Sequence changes in an antibody Fv against an Artemisia annua cupredoxin superfamily protein

Target: MGYFAQTLTTNKMLCTLLVIELSMSYMMVMGEVYKVGDSAGWDVNSNLDYQSWASSKTFRVDDVLLFEYNATNENVIEVTHSDFRSCNTSTPIKVFNSGNDSFTIKAPGHYFFTSNLSEHCKAGQKIDVRVLKTPPPYKFD

Starting Fv, numbered sequentially along each chain: VH: QVQLQESGPGLVKPSETLSLTCAVSGYSDLYDYEWGWIRQPPGKGLEWIGSIWDIEETYYNPSLKSRVTISVDTSKNQFSLKLSSVTAADTAVYYCAGQYHRSFAIDNWGQGTLVTVSS VL: QSVLTQPPSVSAAPGQKVTISCSGSSSNIGDYGFSWYQQLPGTAPKKLIYDNSKRASGIPDRFSGSKSGTSATLGITGLQTGDEADYYCGTFDDSGNTVFGGGTKLEIK

In silico complex, binder last:
Amino acid sequence: MGYFAQTLTTNKMLCTLLVIELSMSYMMVMGEVYKVGDSAGWDVNSNLDYQSWASSKTFRVDDVLLFEYNATNENVIEVTHSDFRSCNTSTPIKVFNSGNDSFTIKAPGHYFFTSNLSEHCKAGQKIDVRVLKTPPPYKFD
Amino acid sequence: QVQLQESGPGLVKPSETLSLTCAVSGYSDLYDYEWGWIRQPPGKGLEWIGSIWDIEETYYNPSLKSRVTISVDTSKNQFSLKLSSVTAADTAVYYCAGQYHRSFAIDNWGQGTLVTVSS
Amino acid sequence: QSVLTQPPSVSAAPGQKVTISCSGSSSNIGDYGFSWYQQLPGTAPKKLIYDNSKRASGIPDRFSGSKSGTSATLGITGLQTGDEADYYCGTFDDSGNTVFGGGTKLEIK
């Protein structure tokens, strides 16, 4: 956000924030980026309450979740609501395993993430990311 | 495939509470949908009453908000509408509705049930 | 004040084309995209178009939708007598509430 704001300031005000724009460049940074777990990262040994972390944020469409973890012994999976509750990690909706993965939120709803290791899920390494319909999507034409 | 069916009294007296239930069948998880109520007075257009998101977050039409309660009973796979202090103006066909969380449209509609408010 | 404005009626002959407009009253309308619903006489509405231009399953391609700013348009070509219905546009407002247009009655003459 900072360096894009600097570019926009140089280009001026024109329509101020209206947008004026630069649709392609502006698309690069539409939403907030949240590093899951903040400085603790995505780690079962962090003792972080991941659900409290998720509940402390207000997520909206176009925001990005960033998972940072040691890929040699951890991953990230997206699961259904029922699998989230039961820690059934066998049929994920999506699998991430690079150690530094981004997920862009494209619609309101719940997004459930955990480890592919059922024991990590049961130990609390799981989050329910709730994306409400408000605030509305970022405007960009 | 999600299917919705309204039930409840077709006749309600003025000043009483209109109470309707919608039974949900199919493969849906009630948690995955926003469940809502829409009404249509005879010969008129659709009016959204309200909805419940995430089984607990409610959205109500501002013009009705003081009189509306929408709730979910997960044990019966049902959701309900209560509209208090009704008048003749509340006579309408009432539809229950479902919207998948990641959808931006009402995906499922019930058949509708006429509720008449009359003494 | 209606947030979404539609003409009360349109009419055309079989085989012709019509468009039905849906005009939003403020800059906040349409951020979530527009949907269209068809209500045949004596029946419940059904989803016709969603996300501005996507057709619901089973809807023929002579039905089309588009968005321009805070307004939406439903187009119907090759009109058939079975298309006689009421058509409603819908969207979410900035509070997450659903709003509908007033509806447009399509008459096939």

All structures and outcomes here are model predictions, not experimental measurements.

Trial 1. What is the likely effect of heavy Y31W/Y59G with light D31N?

Result: Likely a loss in binding. Heavy Y31 rests against target H81, heavy Y59 against K133, and light D31 against K139. The variant has no reliable pose. Glycine removes a ring beside K133 and asparagine removes a charge near K139, but no single change can be blamed.

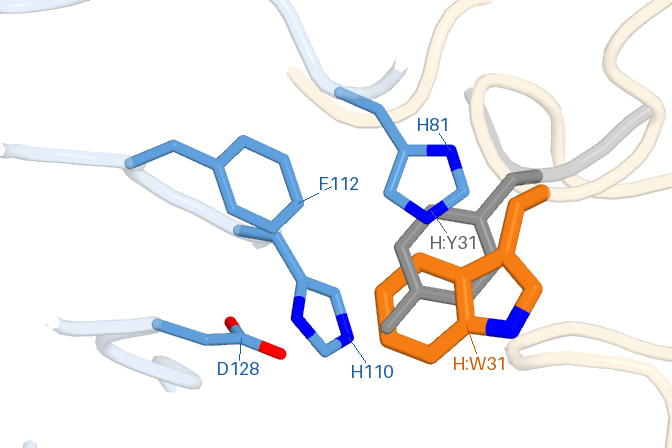
Heavy Y31W near target H81, H110 and F112, with the old side chain gray, the new one orange and the target blue. The close-ups each come from a single predicted structure, whose polar contacts are dashed; some don't hold up in repeat predictions, and the text doesn't count them.

Trial 2. Is heavy D54Y/H101S with light Y32M an upgrade over the parent sequence, the best design so far?

Result: No, a predicted downgrade. Heavy D54 hydrogen-bonds to target H110 and forms a salt bridge with R130, heavy H101 touches G109 and H110, and light Y32 bonds to the K133 backbone. The variant cannot be placed confidently, perhaps because it gives up both an acid and polar rings.

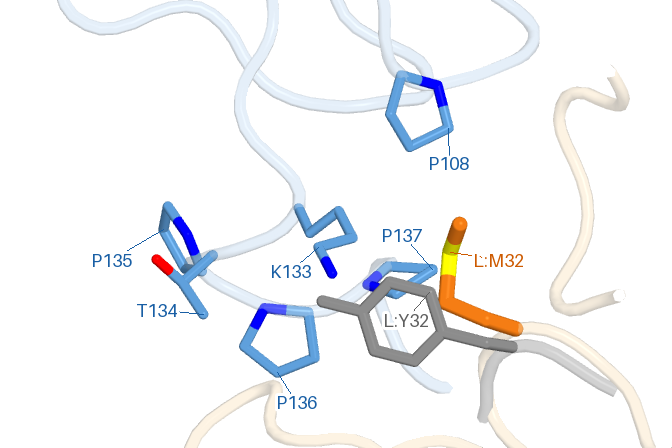
Light Y32M overlaid on the parent pose near target K133, P136 and P137.

Trial 3. Does heavy R102S with light Y32N/G96V hurt or help binding?

Result: It is predicted to hurt. Heavy R102, in CDR-H3, pairs with target E78, bonds to the H110 backbone and lies against Y111. Light Y32 and G96 both hydrogen-bond to K133. No dependable pose emerges. Serine is probably too short to replace arginine, though the light changes may also contribute.

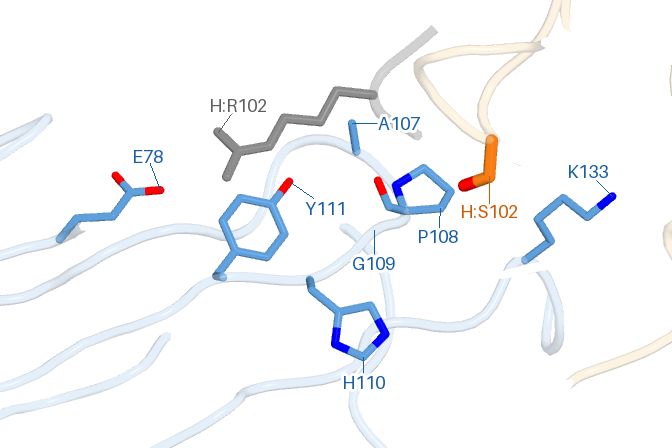
Heavy R102S overlaid on the parent pose near target E78, H110 and Y111.

Trial 4. What binding outcome is expected for heavy D29S/E57D/F104E?

Result: Likely greatly impaired. Heavy D29 hydrogen-bonds to target H81, heavy E57 only grazes R130, and heavy F104 covers A107 and P108. The variant's placement is uncertain. Putting a charge against that nonpolar loop is a plausible cause, but it is not tested alone.

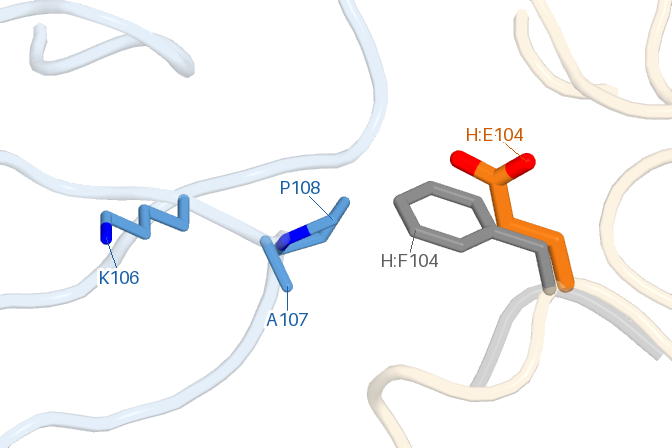
Heavy F104E overlaid on the parent pose near target K106, A107 and P108.

Trial 5. Suppose heavy D29L/Y31W and light F92I are present. Does the Fv become a poorer binder?

Result: Yes, a poorer one in the prediction. Heavy D29 and Y31 both meet target H81, while light F92 lies against K133. Leucine cannot keep the aspartate's hydrogen bond, and tryptophan may crowd the helix around H81. Without a trustworthy pose, both remain guesses.

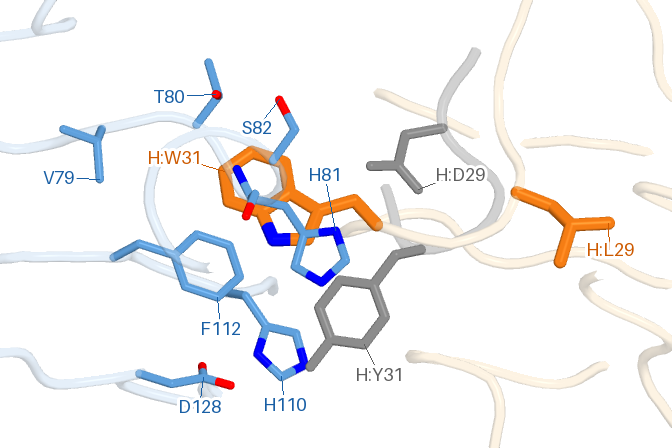
Heavy D29L/Y31W overlaid on the parent pose near target T80, H81 and S82.

Trial 6. What is the binding consequence of heavy E34F?

Result: Greatly reduced predicted binding. Heavy E34, in CDR-H1, forms a salt bridge with target K133. Phenylalanine cannot, and the model finds no convincing pose. The starting arrangement appears to depend on this charge pair, or to lack room for the ring.

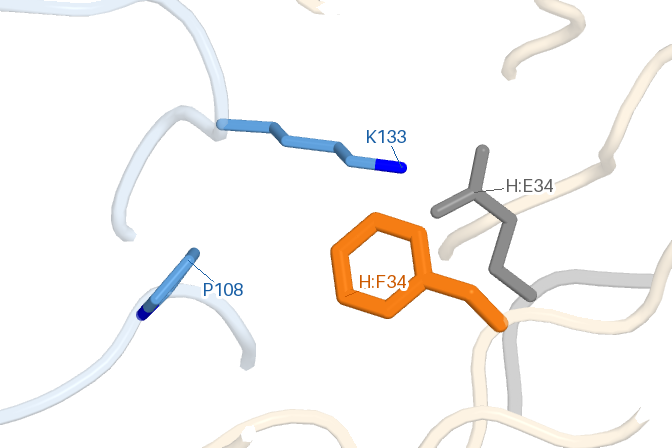
Heavy E34F near target P108 and K133.

Trial 7. What is the likely effect of light G96F?

Result: Likely no real change in binding. The glycine's backbone hydrogen bond to target K133 gives way to ring contacts with P108, K133 and T134. Meanwhile, light Y32 loses its bond to K133 and its contact with P137, and light D94 leaves P136. Gains and losses seem to cancel, and the parent sequence stays.

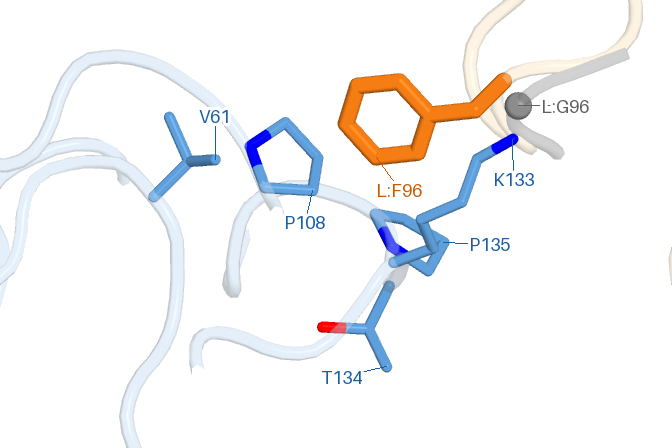
Light G96F near target P108, K133 and T134, with the parent overlaid on the new pose.

Trial 8. Is heavy W53Y an upgrade over the parent sequence?

Result: No, a predicted downgrade. Heavy W53, in CDR-H2, lies across target P108 and G109, and the tyrosine variant has no well-defined pose. The broader tryptophan ring probably covers this turn better.

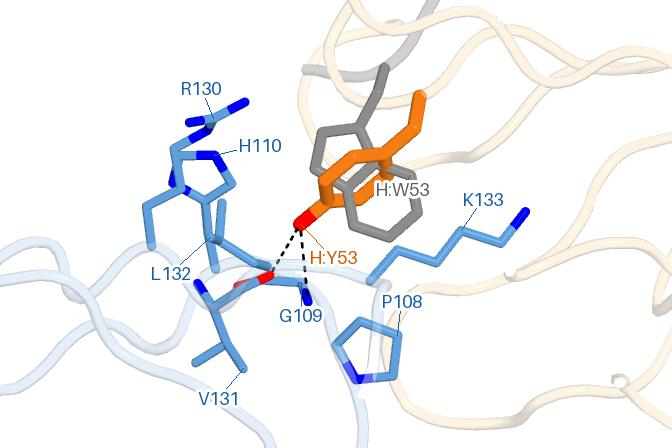
Heavy W53Y near target P108, G109 and H110.

Trial 9. Does heavy E34F/R102H with light G96F hurt or help binding?

Result: It is predicted to help greatly, and this becomes the parent sequence. The Fv shifts on the target. Heavy F34 has no lasting contact, and the salt bridges from heavy 34, 102 and 54 to target K133, E78 and R130 disappear. Instead, heavy H102 hydrogen-bonds to Y111 and the P108 backbone, while light F96 covers A107 and P108. Heavy D29 gains contact with target S82, and heavy D32 with T80.

Alone, heavy E34F is strongly unfavorable and light G96F is neutral. The gain belongs to the combination, which apparently supports a different fit.

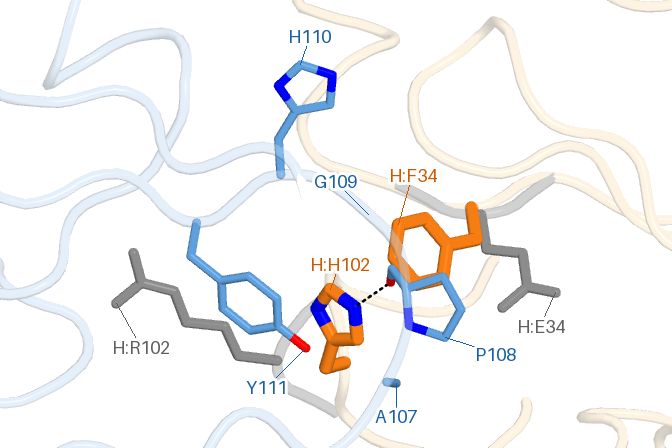
Heavy E34F/R102H near target P108, H110 and Y111, with the previous parent overlaid on the new pose.

Trial 10. What binding outcome is expected for heavy T58D with light Y32L/F96R?

Result: Likely greatly impaired. In the shifted parent, the heavy T58 backbone bonds to target K133, light Y32 lies along K106 and bonds to its backbone, and light F96 covers A107 and P108. The variant has no reliable pose. Leucine lacks tyrosine's hydroxyl, and arginine brings charge to a nonpolar patch near a lysine, so either could contribute.

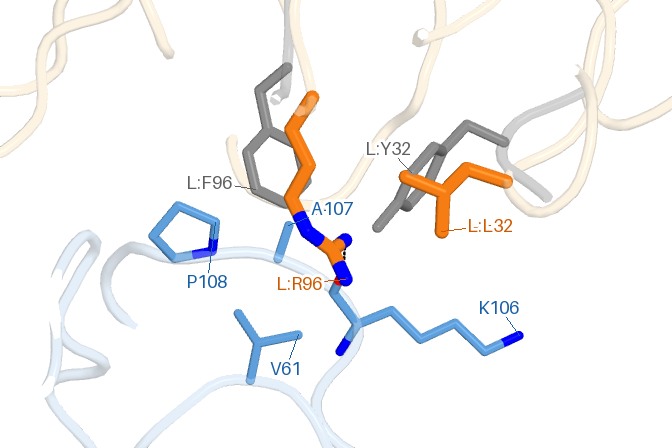
Light Y32L/F96R near target K106, A107 and P108.

Trial 11. Suppose heavy D32S/E57D and light Y32R are present. Does the Fv become a poorer binder?

Result: Yes, it is modelled as much poorer. Heavy D32 touches target T80 and hydrogen-bonds to S82 and the H81 backbone. Heavy E57 lies against K133, and light Y32 against K106. The variant cannot be placed confidently. The shorter heavy side chains may fall short of their partners, and arginine may repel K106.

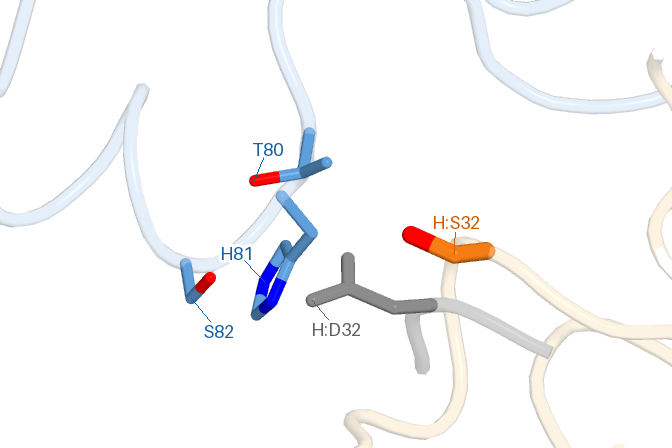
Heavy D32S overlaid on the parent pose near target T80, H81 and S82.

Trial 12. What is the binding consequence of heavy I55E?

Result: Greatly reduced predicted binding. Neither residue contacts the target steadily, yet the pose moves. Heavy Y31 loses its bond to target H110, heavy D32 leaves T80, and heavy D29 trades S82 for H81, while heavy W53 gains G109 and H110. Another acid among heavy D54, E56 and E57 may unsettle CDR-H2 indirectly.

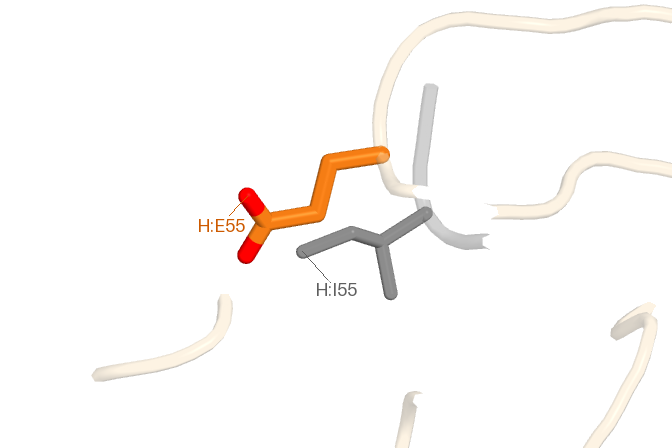
Heavy I55E, with the parent overlaid on the new pose and no target residue close enough to draw.

Trial 13. What is the likely effect of light S95R?

Result: Likely a gain in binding, and the change joins the parent sequence. Neither side chain at this CDR-L3 position contacts the target steadily. Elsewhere, salt bridges form from heavy D29 to target R85 and from heavy E57 to K133, and heavy Y100 meets T80. Heavy H102 loses its hydrogen bonds, as does heavy E56 to H110. The contacts do not reveal how the arginine brings this about.

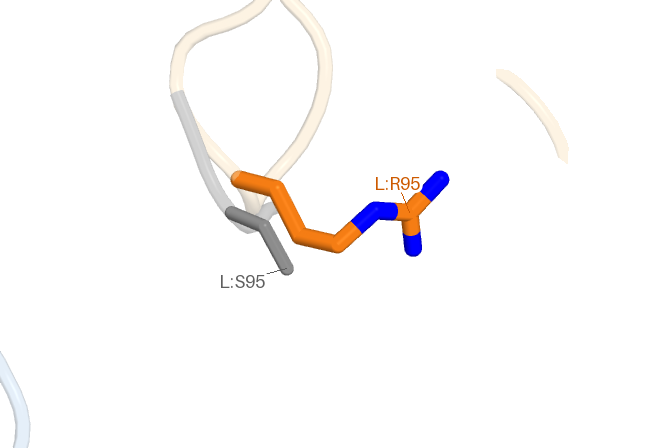
Light S95R, with no target residue close enough to draw.

Trial 14. Is light F96G an upgrade over the parent sequence?

Result: No, a large predicted downgrade. Restoring glycine removes the ring from target A107 and P108, and no dependable pose remains. A phenylalanine that makes little difference in the starting design appears central to the shifted fit.

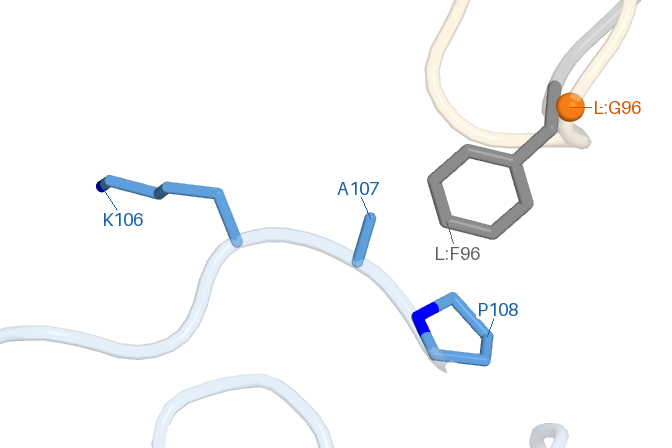
Light F96G overlaid on the parent pose near target K106, A107 and P108.

The best design comes from trial 13 and carries heavy E34F/R102H with light S95R/G96F. It is predicted to bind far better than the start, with moderate confidence in the interface.

Final sequence: VH: QVQLQESGPGLVKPSETLSLTCAVSGYSDLYDYFWGWIRQPPGKGLEWIGSIWDIEETYYNPSLKSRVTISVDTSKNQFSLKLSSVTAADTAVYYCAGQYHHSFAIDNWGQGTLVTVSS VL: QSVLTQPPSVSAAPGQKVTISCSGSSSNIGDYGFSWYQQLPGTAPKKLIYDNSKRASGIPDRFSGSKSGTSATLGITGLQTGDEADYYCGTFDDRFNTVFGGGTKLEIK

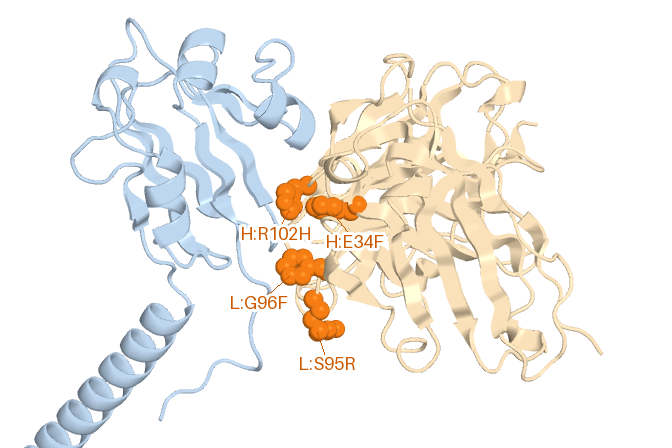
The whole final complex, with the target pale blue, the binder pale orange and the changed side chains as orange spheres.

The predictions favor aromatic cover for the target's A107 and P108 loop, supplied by light F96 and heavy W53 and F104, with light Y32 alongside at K106. The adjoining strand, H110 to F112, takes polar rings at heavy Y31 and H102 and a hydrogen bond from heavy D54. The target's T80 to R85 stretch suits the acids heavy D29 and D32, while K133 is held by heavy E57, Y59 and the T58 backbone. Support is firmest for light F96, which is tested alone in this fit, whereas most other roles are inferred from contacts and grouped changes.

The predictions also favor keeping heavy I55 and light R95, although neither steadily touches the target. They disfavor removing rings from the A107 and P108 patch and, less certainly, placing charge there or shortening the contacting acids. Heavy F34 is favored only in company with heavy H102 and light F96, so its effect alone is a poor guide to its value in combination.